Substitutions in a minibinder against a thiaminase-2/PQQC domain protein

The target was a thiaminase-2/PQQC domain-containing protein from a Chloroflexota bacterium.

Target sequence: MASELEPALRFLEELERHHEPTLAAIRSHPFVTSVAEGNAPLKDLRSFAIAEYWYMRGGVKHFALSIANSPDLETQRFFHERLSGELEYLSRFRPFMEAVGLTDSEVSRQPPPSKAMNAVNYLFRLSVEGGPAEKAVAWYLVGRVFSDTCSAMRDGLAEHYGLSGEAVKYFDIPHVRSERFVNAVARLVTIYGLDQGRKDELEQVAAHILAYEKDFYDSMV

Starting minibinder sequence: PLTPAQIRRLRRALRRAQELVEEAEAEIAANGGGDSEENQSLRRVIRSSSRAIRKLRRALRKAAREQ

This is the structural model for those sequences.
């Protein structure tokens, strides 16, 4: 029942509480605010499209590596679902890219600034060297803050830029907060992450991935 | 029928879409014109924003008829 996952769920809540200052800085980031208020210039929207596309293309690769490096079938299924989701995100992102005048081919030849790559490069490192709980916690935290930034940007793009329908569908990501996803992360934390040494490692992972996620948004301005 | 607040939001979106066209046109001019890959990308912005402008104008005309 839920009591089996309770220690892991409590730990995830504690991680969020401990890292709230960074999470809040990302939620209220000037780039996010500028899109939400209709003040982001075209150049910044295009920079975001480029950086986000590279992040997701890296996501396909590091989730594939996570599947290959998983120690059991449950962990492999978890990362298979993440890979499937990333492919879906890429499909849903294309209409936004088109709205800002970019194609997959053009973006593939335009590497983003180095700071925009820090988070996905770290996720690559975890896919090779990290354990299941480290990888799952990193993605959980990315999803928590991305849910908030996407919601704000979607509303701003629709209200202030007149983008709607398929062009903003990418920014509607309810599954990252679903009970199913949160419980799946909690299960991996329960199996692989709750002894004291592992908790200390997960705290470091949380600090790093959130700092790198902030770098991504910092690179947009 | 649309509320006054909804009409104001449509008008704001229309102005922003027009601004996106102006931004793209200004950048094409700054690039010297021509058919560079960057300018082709900016012309796609002009096309997509122009479609949005037409849709918004249609919605605003409909709202005016329904008062």
């Amino acid at each position: 029942m839920a009591s089996e996952l309770e220690p892991a769920l409590r730990f995830l809540e504690e991680l969020e509480r401990h890292h709230e200052p960074t999470l809040a800085a990302i939620r209220s980031h000037p780039f996010v605010t500028s899109v939400a208020e209709g003040n982001a210039p075209l150049k910044d929207l295009r920079s975001f499209a480029i950086a986000e596309y590279w992040y997701m293309r890296g996501g396909v690769k590091h989730f594939a590596l996570s599947i290959a490096n998983s120690p059991d079938l449950e962990t492999q299924r978890f990362f298979h679902e993440r890979l499937s989701g990333e492919l879906e995100y890429l499909s849903r992102f294309r209409p936004f890219m088109e709205a800002v005048g970019l194609t997959d081919s053009e973006v593939s030849r335009q590497p983003p600034p180095s700071k925009a790559m820090n988070a996905v490069n770290y996720l690559f490192r975890l896919s090779v060297e990290g354990g299941p709980a480290e990888k799952a916690v990193a993605w959980y935290l990315v999803g928590r803050v991305f849910s908030d930034t996407c919601s704000a940007m979607r509303d701003g793009l629709a209200e202030h830029y007149g983008l709607s329908g398929e062009a903003v569908k990418y920014f509607d990501i309810p599954h990252v907060r679903s009970e199913r996803f949160v419980n799946a992360v909690a299960r991996l934390v329960t199996i692989y992450g709750l002894d004291q040494g592992r908790k200390d490692e997960l705290e470091q992972v949380a600090a790093h991935i959130l700092a790198y996620e902030k770098d991504f948004y910092d690179s947009m301005v | 029928p649309l509320t006054p607040a909804q009409i104001r939001r449509l008008r704001r979106a229309l102005r922003r879409a027009q601004e996106l066209v102006e931004e793209a046109e200004a950048e094409i001019a700054a690039n010297g014109g021509g058919d560079s890959e960057e300018n082709q990308s900016l012309r796609r912005v002009i096309r997509s924003s122009s479609r949005a402008i037409r849709k918004l104008r249609r919605a605003l005309r409909k709202a005016a008829r329904e008062q």

All structures and effects here were computed predictions, and none was confirmed by experiment.

The first variant was Arg44Ser, in the binder's second helix. Arg44 had rested against the target's loop residue Gly101, hydrogen-bonded to its backbone and formed a salt bridge with target Glu106. Modelled in complex with the target, the variant was seemingly a weaker binder than the parent sequence, here the starting design. It could not be placed reliably, so its contacts were unknown. Serine is short and uncharged, and presumably could not replace arginine's reach toward the loop or its attraction to the glutamate.

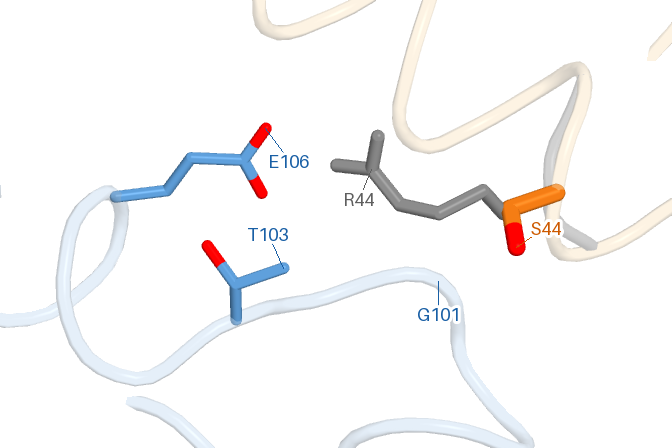
Arg44Ser laid onto the earlier pose near target Gly101, Thr103 and Glu106, with the old side chain gray, the new one orange and target residues blue. These views use one predicted model apiece and draw its polar contacts as dashes; some don't hold up in repeat predictions, and the text doesn't count them.

Glu37Asp changed a second-helix residue that formed a salt bridge with target Arg109 while lying against the like-charged target Glu106. Compared with the parent sequence, its predicted binding was judged worse. No dependable binding mode emerged. Aspartate keeps the charge but is one methylene shorter, so it may have struggled to reach Arg109 while still being repelled by Glu106.

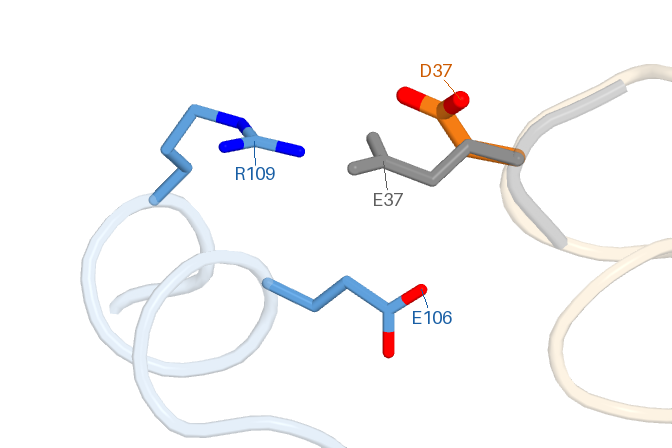
Glu37Asp beside target Glu106 and Arg109.

In the first helix, Glu23Ala replaced a residue that touched target Leu42 and hydrogen-bonded to its backbone. Per the model, the substitution probably lowered affinity. The variant's placement was uncertain, but alanine has no side-chain group that can accept a hydrogen bond and offers less surface to the leucine, either of which could have mattered.

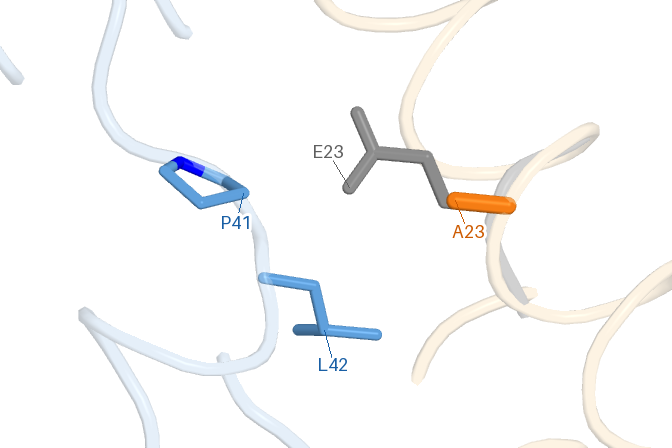
Glu23Ala beside target Pro41 and Leu42.

Glu23Gln exchanged the same glutamate, with its backbone hydrogen bond to target Leu42, for an amide of similar size. This made for a worse predicted binder, again without a trustworthy pose. Since neither alanine nor glutamine served, the carboxylate itself was probably important. Target Leu42 lies at the start of a helix, where exposed backbone NH groups tend to favor a negatively charged partner.

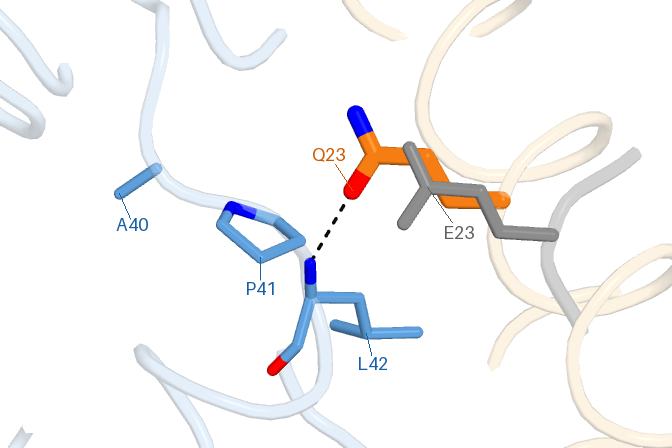
Glu23Gln beside target Ala40, Pro41 and Leu42.

Arg16Leu altered a first-helix residue that hydrogen-bonded to the backbone of target Gly38 and Ala40 and leaned on target Tyr161. The prediction was a regression from the parent sequence, and the model did not settle on a binding mode. Leucine might cover a tyrosine ring, but its side chain cannot donate hydrogen bonds to the loop's carbonyls, which was the likely cost.

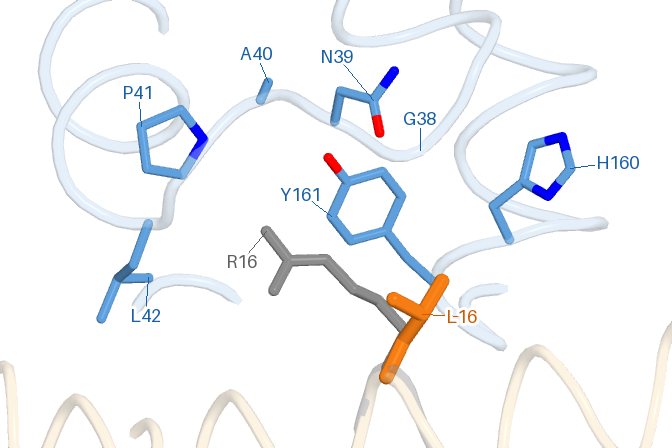
Arg16Leu laid onto the earlier pose near target Gly38, Ala40 and Tyr161.

Leu20Pro came one turn further along the first helix, where the binder's leucine made a hydrophobic contact with target Leu42. In the modelled complex, this variant appeared to be a weaker binder, and its position was unresolved. Proline lacks a backbone NH and tends to kink helices, so the result could have reflected damage to the helix as much as loss of the contact.

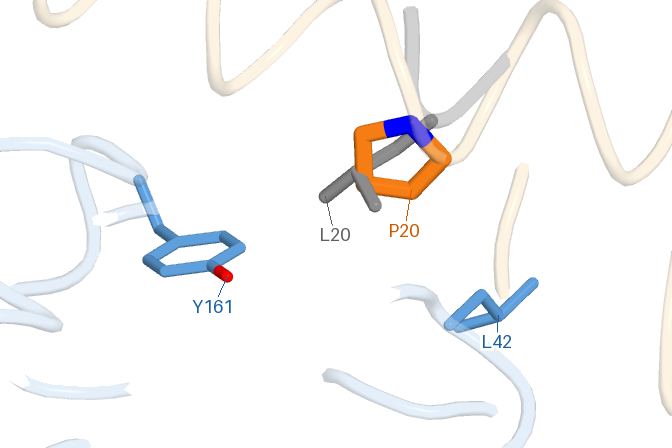
Leu20Pro laid onto the earlier pose near target Leu42 and Tyr161.

Arg44Asn returned to the arginine that engaged target Gly101 and Glu106. Set against the parent sequence, its computed binding was worse, and no reliable contacts could be read. Asparagine can donate hydrogen bonds, but like serine it is short and neutral. Both results suggested that this position needed length, positive charge or both.

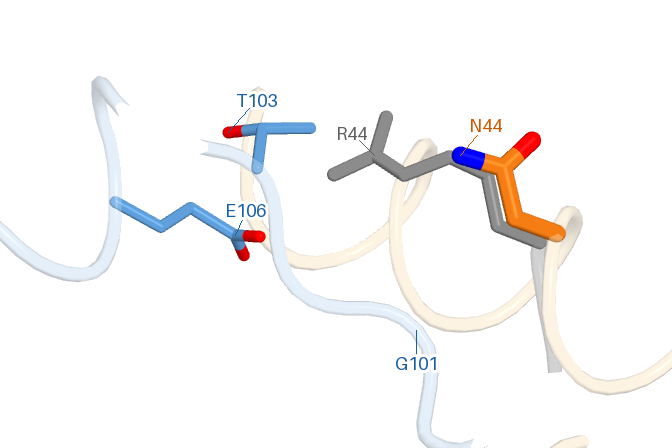
Arg44Asn beside target Gly101, Thr103 and Glu106.

Arg9Glu reversed the charge of a residue early in the first helix that lay against target Glu159. According to the model, it probably reduced affinity. The pose was too uncertain to interpret, though repulsion between the new carboxylate and Glu159 was a plausible cause.

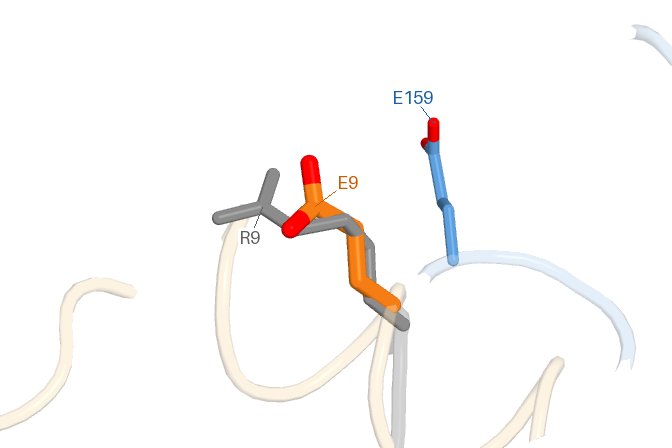
Arg9Glu beside target Glu159.

Ala24Val enlarged a first-helix residue that only grazed target Leu42. The result was a poorer predicted binder with no well-defined placement, and the old contact did little to explain it. Valine branches close to the backbone and suits helices less well than alanine, so crowding or a less stable helix was possible.

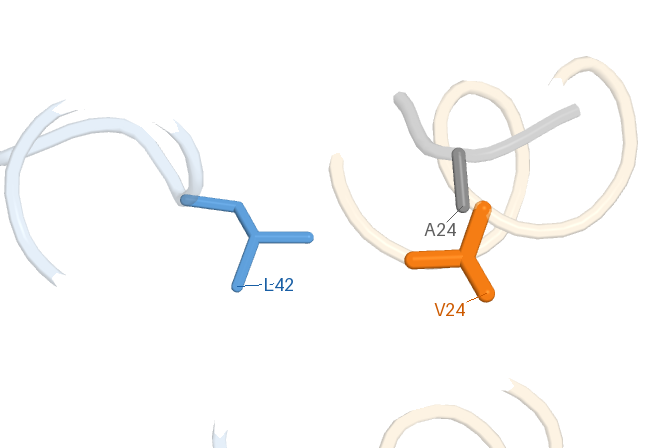
Ala24Val beside target Leu42.

Ala13Ile enlarged a first-helix residue that made only glancing contact with target Glu159, His160 and Gly162. The model gave a large improvement on the parent sequence. Isoleucine fitted snugly against those same residues, where a target helix ends and turns into a loop. Elsewhere, binder Arg9 traded its close contact with Glu159 for a hydrogen bond to the backbone of target Ala158. The binder's own Leu42 came against target Arg46, while binder Glu38 lost its salt bridge to that arginine. The likeliest reason for the gain was that isoleucine filled space alanine had left open, burying more surface. This variant became the parent sequence.

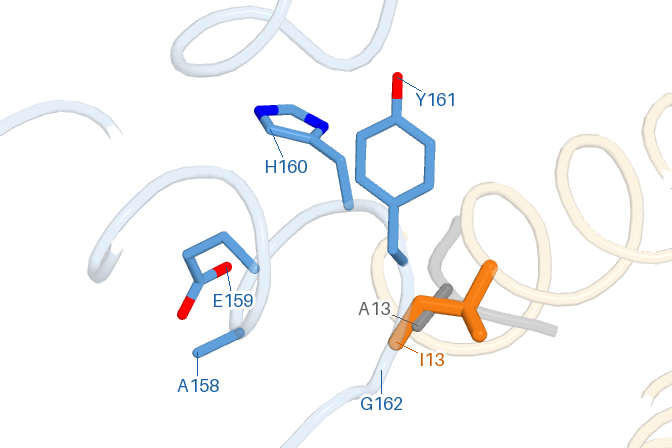
Ala13Ile beside target Glu159, His160 and Gly162.

Arg16Gln was made on that background, where Arg16 hydrogen-bonded to the backbone of target Gly38 and Ala40, and both touched and hydrogen-bonded to target Tyr161. Modelled with the target, it was seemingly a far weaker binder and had no credible pose. Glutamine is polar, but it probably lacked the reach and the broad, charged guanidinium group needed to link the loop with the tyrosine.

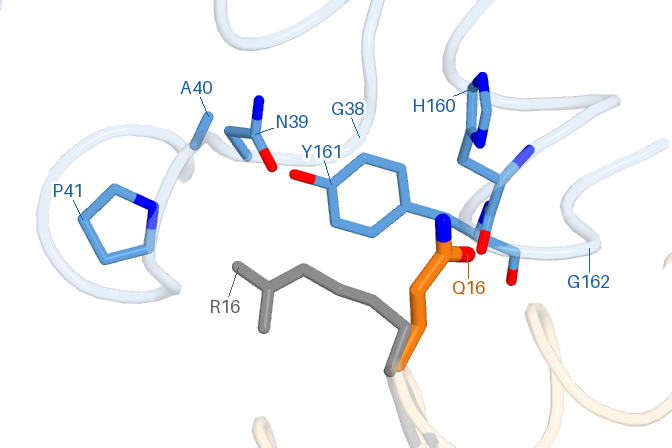
Arg16Gln laid onto the earlier pose near target Gly38, Ala40 and Tyr161.

Arg16Ser put a much smaller residue in place of the same link to target Gly38, Ala40 and Tyr161. Its predicted binding was judged worse than that of the parent sequence. The binder shifted, with Ser16 hydrogen-bonding to the backbone of target Glu159 and touching target His160 and Tyr161. Binder Arg9 left target Ala158 for a salt bridge with target Asp155, binder Ile13 moved from His160 toward Ala158, and binder Ala17 met target Gly162. Binder Leu20 lost its contact with target Leu42. Taken with leucine and glutamine, this suggested that arginine's hold on the Gly38 loop helped keep the helix in position. The contacts did not explain why serine cost less than glutamine.

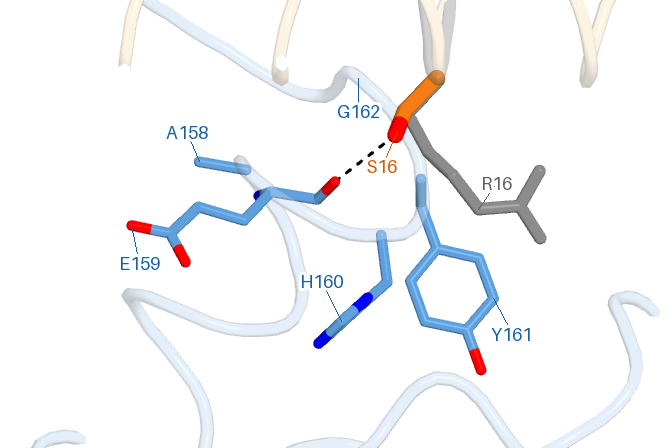
Arg16Ser near target Glu159, His160 and Tyr161, with the old binder laid onto the new pose.

Ser49Tyr changed a second-helix residue that had no consistent contact with the target. Per the model, it probably boosted affinity. Tyr49 hydrogen-bonded to the backbone of target Ala99, and binder Glu23 gained a hydrogen bond to the backbone of target Lys43. Tyrosine carries its hydroxyl much further out than serine does, which likely let it span the gap to the target. The substitution joined Ala13Ile in the parent sequence.

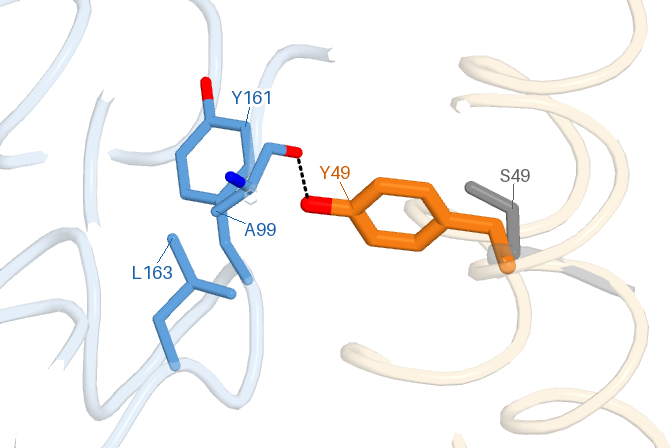
Ser49Tyr beside target Ala99, Tyr161 and Leu163.

Arg9Ile replaced an arginine that by then hydrogen-bonded to the backbone of target Ala158 and formed a salt bridge with target Glu159. This made for an essentially unchanged predicted binder. Ile9 only brushed Glu159, while binder Arg12 came into contact with target His160. Arg9's polar contacts thus seemed dispensable in this background, or were offset by that adjustment. The earlier Arg9Glu result may have owed more to adding a negative charge than to removing arginine. The parent sequence kept Arg9.

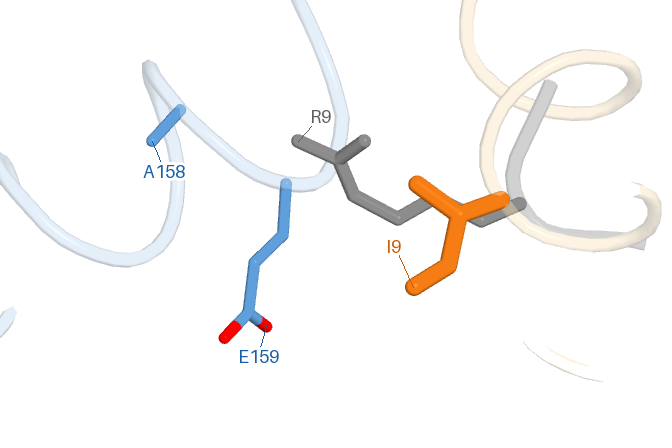
Arg9Ile beside target Ala158 and Glu159.

Ser48Tyr altered a second-helix serine that had hydrogen-bonded to the backbone of target Ala99 in the starting design but no longer made a persistent contact. The computed result was an improvement on the parent sequence. Tyr48 lay across target Glu98, Ala99 and Leu163. Its neighbor Tyr49 also came against Leu163, and binder Arg9 regained close contact with target Glu159. The larger side chain probably helped by covering a partly hydrophobic patch that serine could not. This substitution was carried forward too.

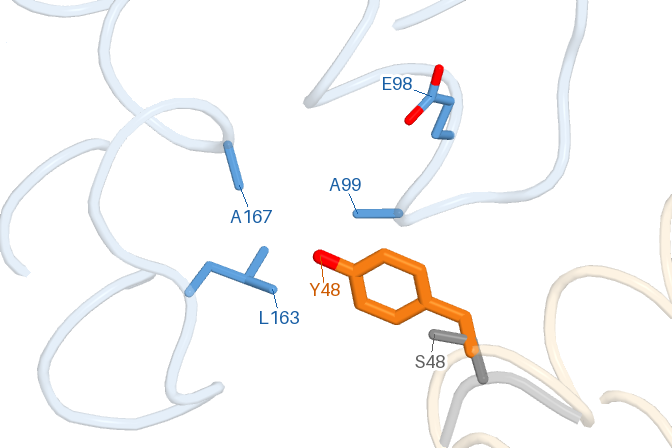
Ser48Tyr beside target Glu98, Ala99 and Leu163.

Tyr48Arg swapped that new ring, resting on target Glu98, Ala99 and Leu163, for a long, charged side chain. In the modelled complex it seemed about the same as a binder. Arg48 touched Ala99 but showed no salt bridge with Glu98. The binder's Leu42 made contact with target Arg46, while binder Ile13 lost contact with target Glu159 and binder Tyr49 with target Leu163. A ring was apparently not required, and a side chain large enough to lie on Ala99 may have been sufficient. Tyr48 stayed in the parent sequence.

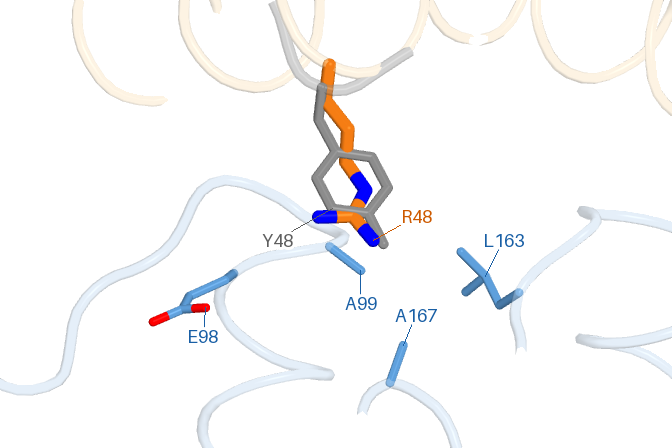
Tyr48Arg beside target Glu98, Ala99 and Leu163.

Val45Leu lengthened a second-helix residue nestled against target Leu42 and Val100. Relative to the parent sequence, its predicted binding was worse. Leu45 touched the same target residues, so the contacts alone did not explain the drop. Valine may already have filled the space, leaving leucine to fit awkwardly without reaching anything new.

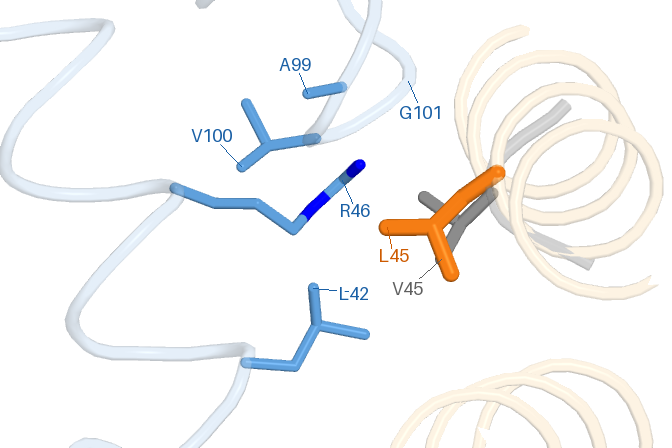
Val45Leu beside target Leu42, Arg46 and Val100.

The best design overall was Ala13Ile + Ser48Tyr + Ser49Tyr. It was predicted to bind far better than the starting design, and its interface was modelled with confidence.

Final sequence: PLTPAQIRRLRRILRRAQELVEEAEAEIAANGGGDSEENQSLRRVIRYYSRAIRKLRRALRKAAREQ

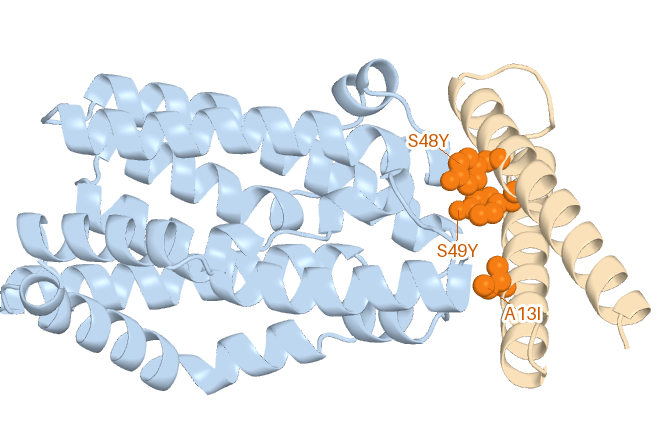
The whole final complex, with the target pale blue, the binder pale orange and the side chains that differ from the start as orange spheres.

For this target, the predictions favored keeping the polar anchors and adding bulk where small residues fell short of the surface. On the binder's first helix, that meant a sizeable hydrophobic residue such as Ile13 against target Glu159, His160 and Gly162, Arg16 between target Gly38 and Tyr161, and Glu23's carboxylate at the backbone of target Leu42 and Lys43. Binder Leu20 covered target Leu42 and Tyr161, though only proline was tried in its place. Binder position 9 accepted arginine or isoleucine.

On the second helix, the predictions favored Glu37 reaching target Arg109, Arg44 engaging target Gly101 and Glu106, and a compact Val45 against target Leu42 and Val100. They also favored a large residue at 48, either tyrosine or arginine, and tyrosine at 49, both beside target Ala99. Binder Arg12, Glu38 and Ser41 made polar contacts in the final model but were never varied. The changes to avoid, by these predictions, were shortening or neutralizing the anchors at 16, 23, 37 and 44, a negative charge at 9, proline at 20, and extra bulk in the form of valine at 24 or leucine at 45.